# Fitting a nanobody to the UPF0250 protein BA177_12630

A site built from strands and a helix poses two chemical problems. Nonpolar side chains must be covered by groups of matching shape, while polar groups that lose their water need new hydrogen-bond partners. Here the site belongs to the UPF0250 protein BA177_12630 from Gammaproteobacteria, and the binder is a nanobody.

Target sequence: MSDEKPSLLEFPCEFPIKMMGRDSAEFQTTARRIVEQHAGPVSDEAIRTSPSRNGRFISITITIDAESQAQLDAIYIDLSAHDDVLVAL

Starting nanobody: DVQLVESGGGLVQPGGSLRLSCAASGFTLDDYNVGWFRQAPGKEREFIGAIIYVVDDTYYAISERGRFTISRDNSKNTLYLQMNSLRPEDTAVYYCAANRGSKFIFRLIYSIDYWGQGTLVTVSS

A model of the two together, with the target as the first chain:
């Protein structure tokens, strides 16, 4: 079912989770917390941030060693439920 | 019944430009988050950029900075992707997508309400 979506992933794999929200410490903390709840502690080296084109938003990419589609789905479900997360890719 | 229909794909030479259109029916684009994705053969679908309805602002993937512009014409209920300085690696099927609500969550099957069928862009000399 999830394997029929646009993912052609073979697990385990290195997977970049890209998230976007308003440029705030609150958003960055929330994004990291949600990912770590399902993937365990991530190193600072696994996290990249960049401002949006107009500067009012921030993109956070957290790269994990994804173990399964179910793990990824759980992360994205939690991201979708949180008000501070506007985009998750 | 909601429908998204992409058009404007085709063969273009490297360095060229192309504008894709995505006509929406059954809903009003300005009530939805709308964006563009692409998928090259054998690769996973890649986010290009989106207009985020809640903040009325556009966000692009870093890798596409400066070459691609997303716009919409609400009077025609149509989303556009202007692509400039095209390269062979831009060859892909291009999809528009829409979802209602405050979020645009690509990876969840139920978080994207509508996908178009896609239009093929081939960049080759």

Every complex described is a computed model, and every outcome is a prediction rather than a measurement. Numbering is sequential along each chain, not by an antibody scheme. Each design is made from, and compared with, the best design so far. Initially this is the starting nanobody, which has no reliable placement on the target.

## Design 1: K103S/R107I

K103S/R107I ranks worse than the start and is dropped. It removes two positive charges from CDR3, but neither version is placed reliably enough for contacts to explain the result.

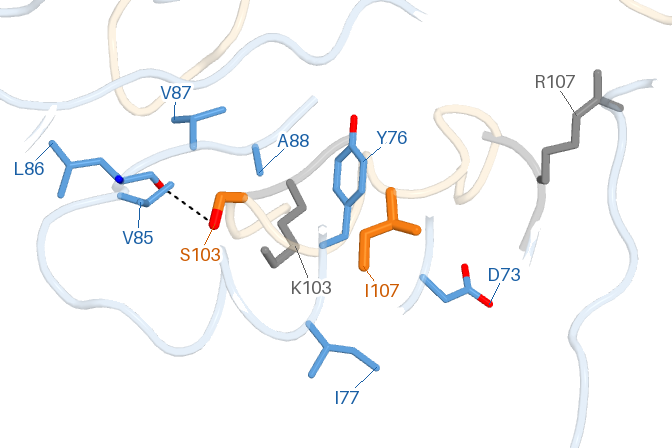
K103S/R107I near target Y76 and V87, with the old binder overlaid on the new pose, old side chains in gray, new ones in orange and target residues in blue. These views use one predicted model apiece and draw its polar contacts as dashes; the text goes by what most predictions agree on, which may be fewer bonds.

## Design 2: I109P/S111H

With I109P/S111H, predicted binding is essentially unchanged. Proline restricts the CDR3 backbone and histidine adds a polar ring, yet the pose remains uncertain. The start is retained.

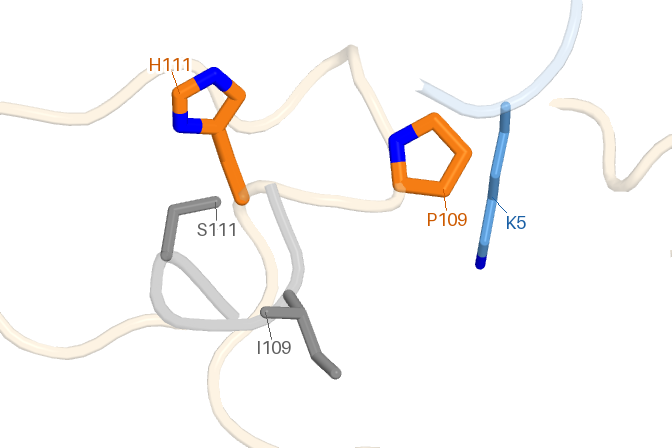
I109P/S111H near target K5, with the old binder overlaid on the new pose.

## Design 3: S102K/F106E/L108P

S102K/F106E/L108P ranks about level with the start and is not kept. CDR3 gains two charged side chains and a proline, still without a dependable pose to interpret.

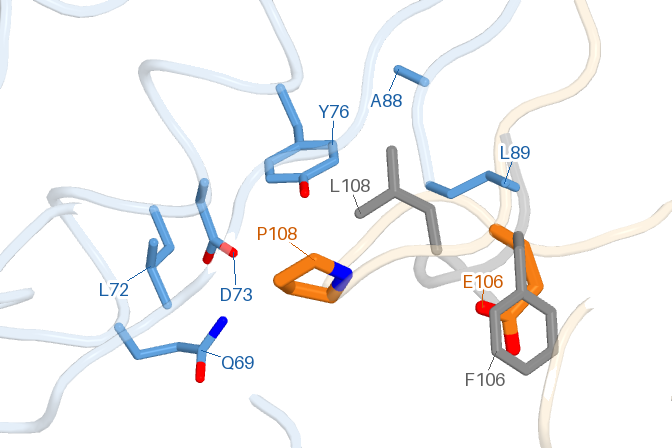
L108P and F106E near target Y76, A88 and L89, with the old binder overlaid on the new pose.

## Design 4: R107K/I109Y

R107K/I109Y performs much like the start in silico. In CDR3, K107 lies against target Y76 and L89, as lysine's hydrocarbon stem allows, while Y109 only grazes target E4. These contacts bring no clear advantage, so the start stays.

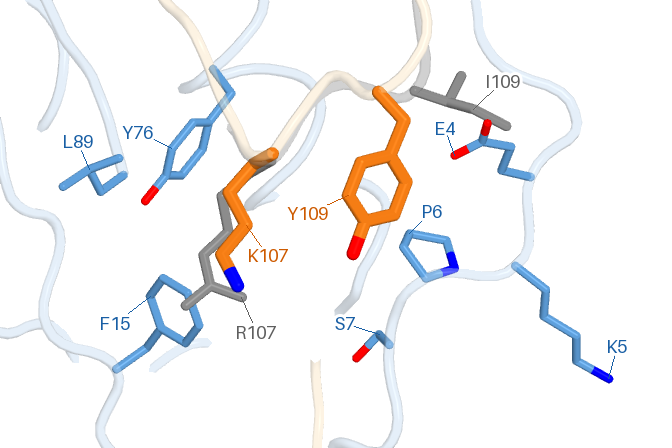
R107K/I109Y with target E4, F15, Y76 and L89.

## Design 5: Y59L/Y110G

Y59L/Y110G comes out ahead in the prediction and becomes the best design so far. In CDR2, L59 rests against target M20 and F57, nonpolar partners well suited to leucine. In CDR3, G110 has no steady contact, though removing a ring may let the loop settle differently. Either substitution could account for the gain.

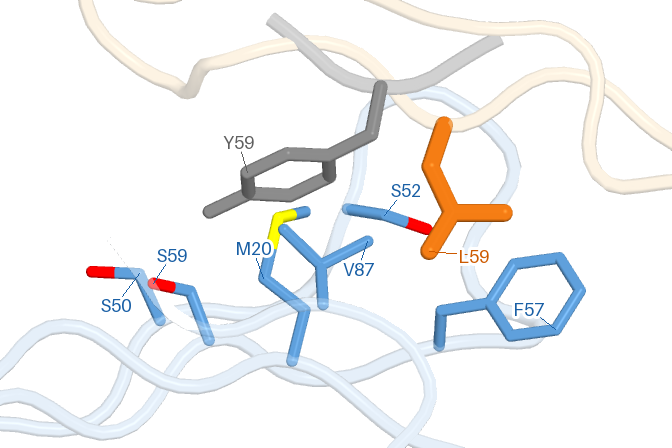
Y59L with target M20, F57 and V87.

## Design 6: L59F/R107N

Predicted binding is reduced by L59F/R107N, which is discarded. Binder F59 keeps target M20 but loses target F57. Binder R107 lies across target F15, Y76 and L89, whereas the shorter N107 reaches only Y76. Its new hydrogen bond to that tyrosine apparently does not repay the packing lost at the two positions.

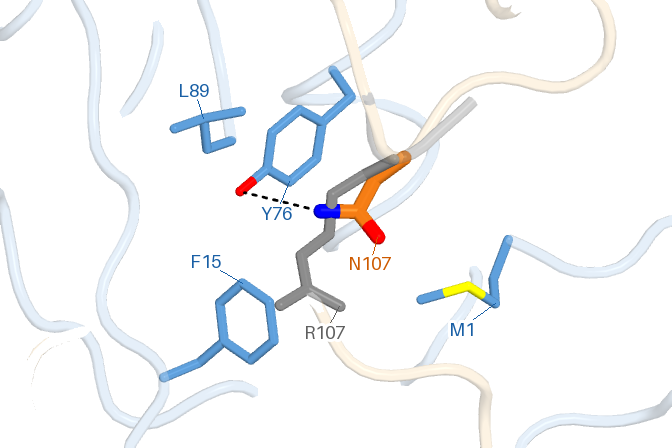
R107N with target F15, Y76 and L89.

## Design 7: D57Y/R107L

D57Y/R107L ranks far worse and is rejected. Before the change, D57 in CDR2 hydrogen-bonds to target N54, forms a salt bridge with target R56 and touches target F57. Afterward, the nanobody has no reliable pose. Losing the carboxylate, the long arginine at 107, or both may be responsible.

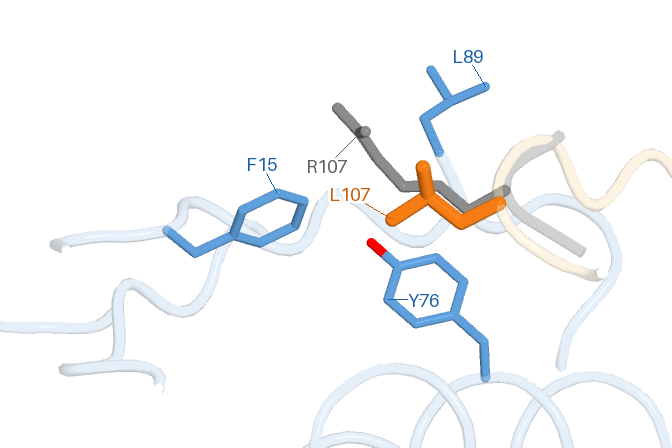
R107L with target F15, Y76 and L89.

## Design 8: F106V

The F106V design is expected to be a stronger binder and is carried forward. Like phenylalanine, valine at this CDR3 position pairs its backbone with target A88 and contacts target L89.

The gains appear elsewhere. Binder V55 meets target L86, while binder D57 and K103 hydrogen-bond to the backbones of target R53 and S80, respectively. Valine is smaller and favors an extended backbone, so it may help neighboring residues seat. A substitution can matter even when its own partners stay the same.

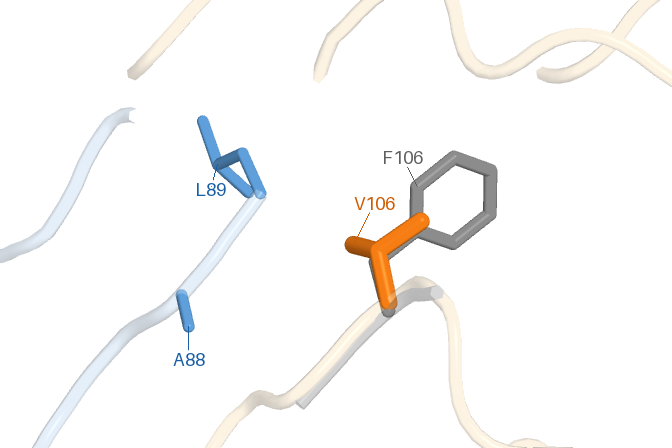
F106V with target A88 and L89.

## Design 9: D57E/R107Y/L108A

D57E/R107Y/L108A leaves predicted binding about the same and is not adopted. Binder E57 keeps the hydrogen bond to the target R53 backbone and adds packing against S52 and R53. Binder Y107 gives up target F15 and L89, packs along the helix at L72, D73 and Y76, and hydrogen-bonds to Q69 and D73. Binder A108 loses leucine's contacts with target Y76 and I77. Gains and losses may cancel.

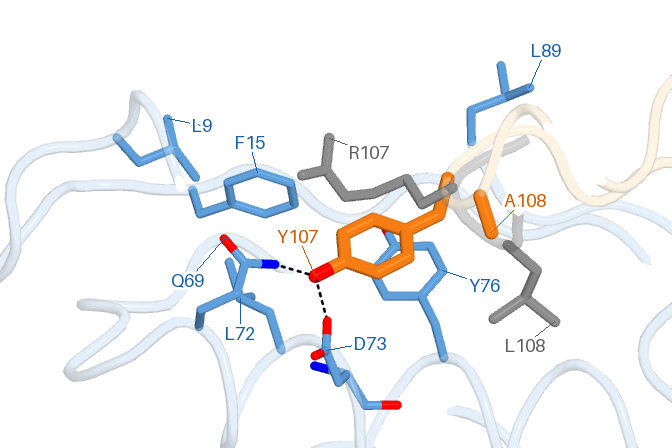
R107Y and L108A with target Q69, L72, D73 and Y76.

## Design 10: D56Q/L108F

D56Q/L108F roughly ties with the best design so far, which stays in place. In CDR2, Q56 loses a faint contact with target N54. Binder F108 keeps target Y76 and exchanges I77 for F15, Q69 and L72. However, the pose shifts, separating binder I52, V55 and D57 from target V87, L86 and R53, respectively. Wider packing by CDR3 seems to come at CDR2's expense.

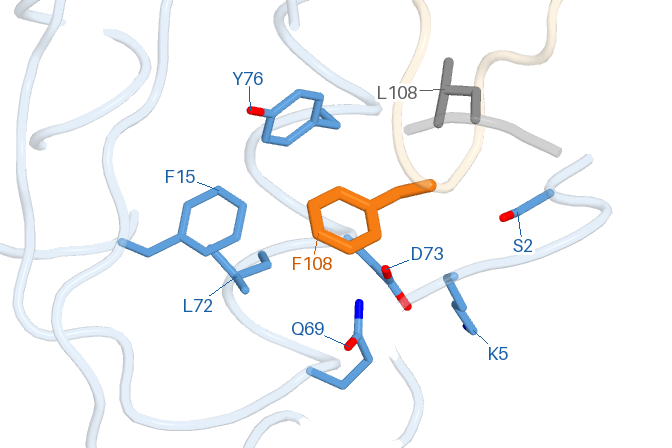
L108F with target F15, Q69, L72 and Y76.

## Design 11: F104W/I105W

F104W/I105W underperforms in silico and is set aside. In CDR3, W104 retains backbone hydrogen bonds with target L86 and A88 but loses L89, while W105 retains target S80 and A88 but loses V87. The nanobody moves, also parting its I52 from target V87 and its L59 from target L89. Two indole rings may be too bulky beside this strand.

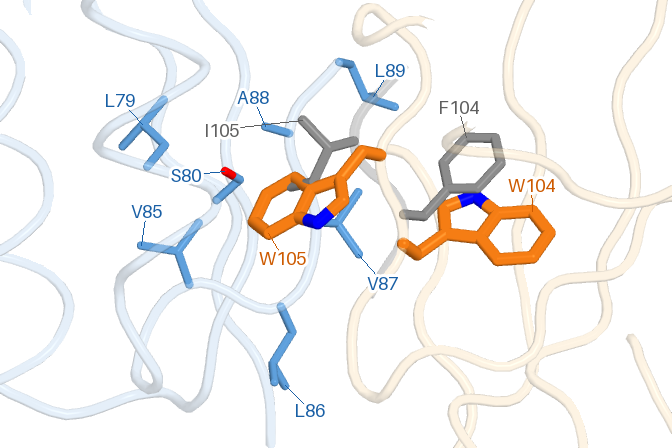
F104W/I105W with target S80 and L86 through L89.

## Design 12: D57E/L108P

Predicted binding is improved by D57E/L108P, and both substitutions are kept. One methylene longer than aspartate, binder E57 lies against target S52 and R53 while preserving the hydrogen bond to the R53 backbone. Binder P108 gives up target Y76 and I77, and binder F104 loses target V87.

Proline may help by restraining the loop. Still, each substitution has already appeared in a neutral combination, so neither can be credited alone.

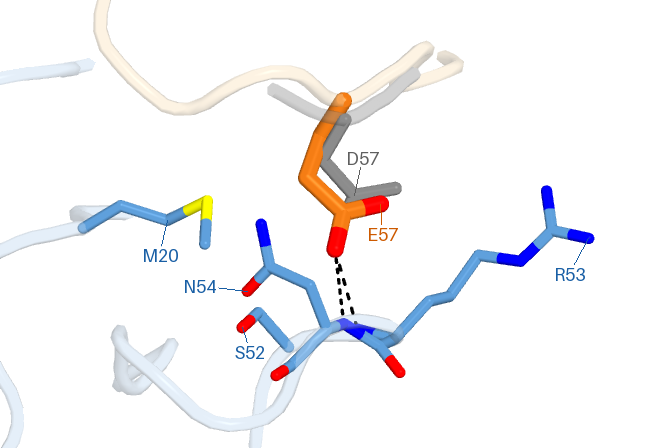
D57E with target S52, R53 and N54.

## Design 13: V55I

V55I makes no clear difference to the ranking, so valine stays. In CDR2, V55 touches target M20, F57, L86 and V87, whereas I55 touches only F57. As the pose shifts, binder E57 leaves target S52 and R53 for a hydrogen bond with N54 and a salt bridge with R56. Framework F37 also meets target L89. These new contacts plausibly offset the losses.

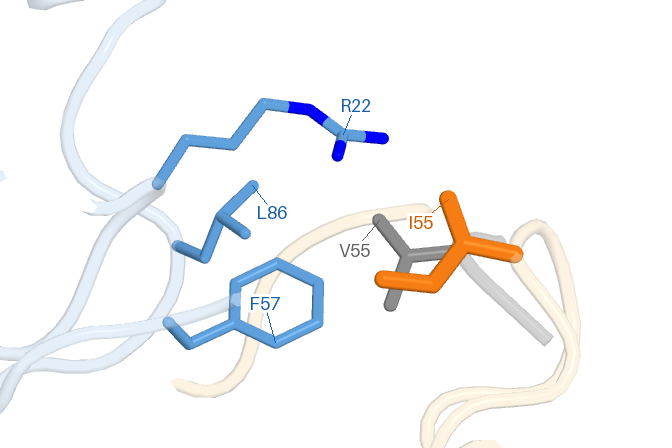
V55I near target R22, F57 and L86, with the old binder overlaid on the new pose.

## Design 14: Y53R/S102G/I109P

Y53R/S102G/I109P outperforms the best design so far in silico and replaces it. Position 53 in CDR2 has no steady contact before or after, and position 102 in CDR3 still only brushes target L86. Binder P109, unlike isoleucine, sits against I77 and S80 on the target helix. Its compact ring offers a plausible explanation, although the other substitutions may act indirectly.

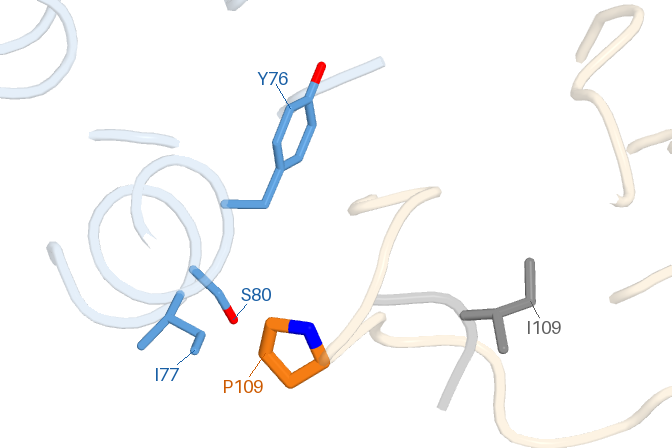
I109P near target Y76, I77 and S80, with the old binder overlaid on the new pose.

## Design 15: L59I/R107N

L59I/R107N falls far behind in the prediction and is dropped. Binder I59 keeps target M20 but loses L89, and binder N107 keeps target Y76 but loses F15. Framework I62 also parts from target P16 and K18. As in design 6, positions 59 and 107 change together, so altered shape at one cannot be separated from shorter reach at the other.

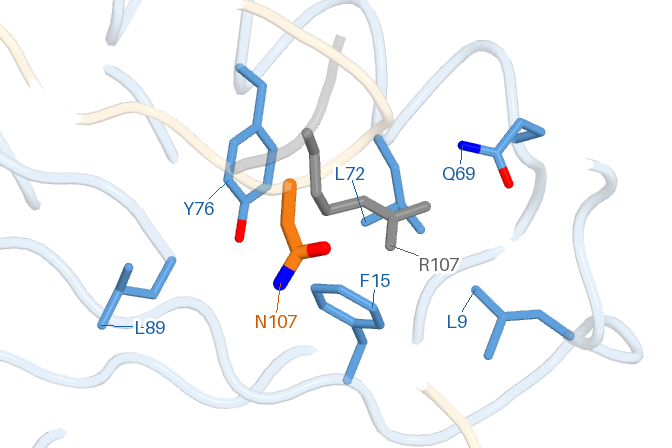
R107N with target F15, Y76 and L89.

## Design 16: E57D/G102S/V106Y

The E57D/G102S/V106Y design is expected to be a weaker binder and is not kept. Binder D57 trades target S52 and R53 for a salt bridge with R56 and contact with F57. Binder S102 has no steady contact, and Y106 keeps valine's partners.

The pose shifts, adding contacts for binder F37, L59 and I62, but binder E44 loses target L8 and binder V55 loses target M20 and V87. A penalty for a ring at 106 would agree with design 8, though it is not isolated here.

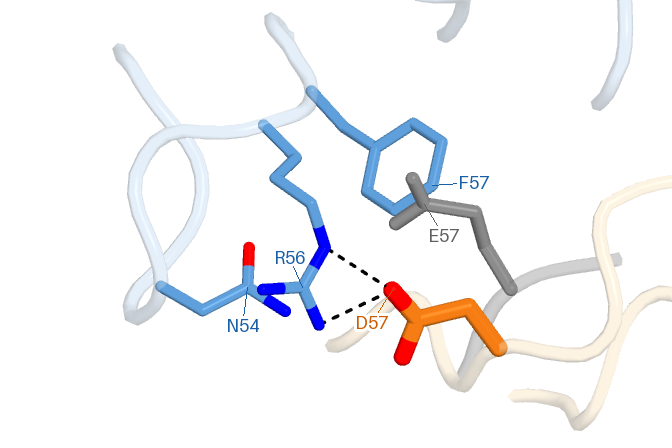
E57D near target N54, R56 and F57, with the old binder overlaid on the new pose.

## Final design: Y53R/D57E/Y59L/S102G/F106V/L108P/I109P/Y110G

Design 14 is the best overall, combining its own substitutions with those of designs 5, 8 and 12. It ranks far better than the start, and its interface is predicted with confidence.

Final sequence: DVQLVESGGGLVQPGGSLRLSCAASGFTLDDYNVGWFRQAPGKEREFIGAIIRVVDETLYAISERGRFTISRDNSKNTLYLQMNSLRPEDTAVYYCAANRGGKFIVRPPGSIDYWGQGTLVTVSS

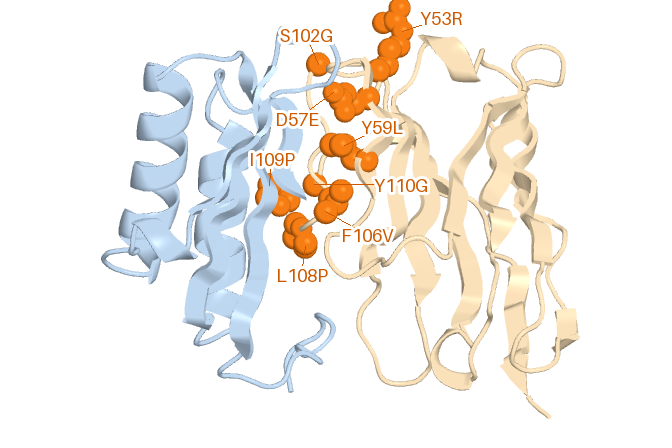
The final complex, with the target in pale blue, the binder in pale orange and side chains that differ from the start as orange spheres.

## What this target wants from a binder

The predictions favor a CDR3 that pairs with the target's last strand, through backbone hydrogen bonds from binder F104 and V106 to target L86 and A88. Nonpolar side chains suit binder positions 104 to 106, and valine over phenylalanine at 106 is the only gain traced to a single substitution. Nearby, binder K103 hydrogen-bonds to the target backbone at S80, H82 and V85, the long R107 spans target F15 and Y76, and the compact P109 meets the helix.

In CDR2, the favored design sets aliphatic I52, V55 and L59 against the target patch of M20, F57, L86, V87 and L89, with acidic E57 beside target S52 and R53. Framework E44, F47 and I62 extend the packing.

The predictions disfavor paired tryptophans at binder 104 and 105, an aromatic ring at 106, and the tested combinations that put asparagine, leucine or isoleucine at 107. They favor side chains that let both loops fit at once over extra local contacts that displace the rest of the interface.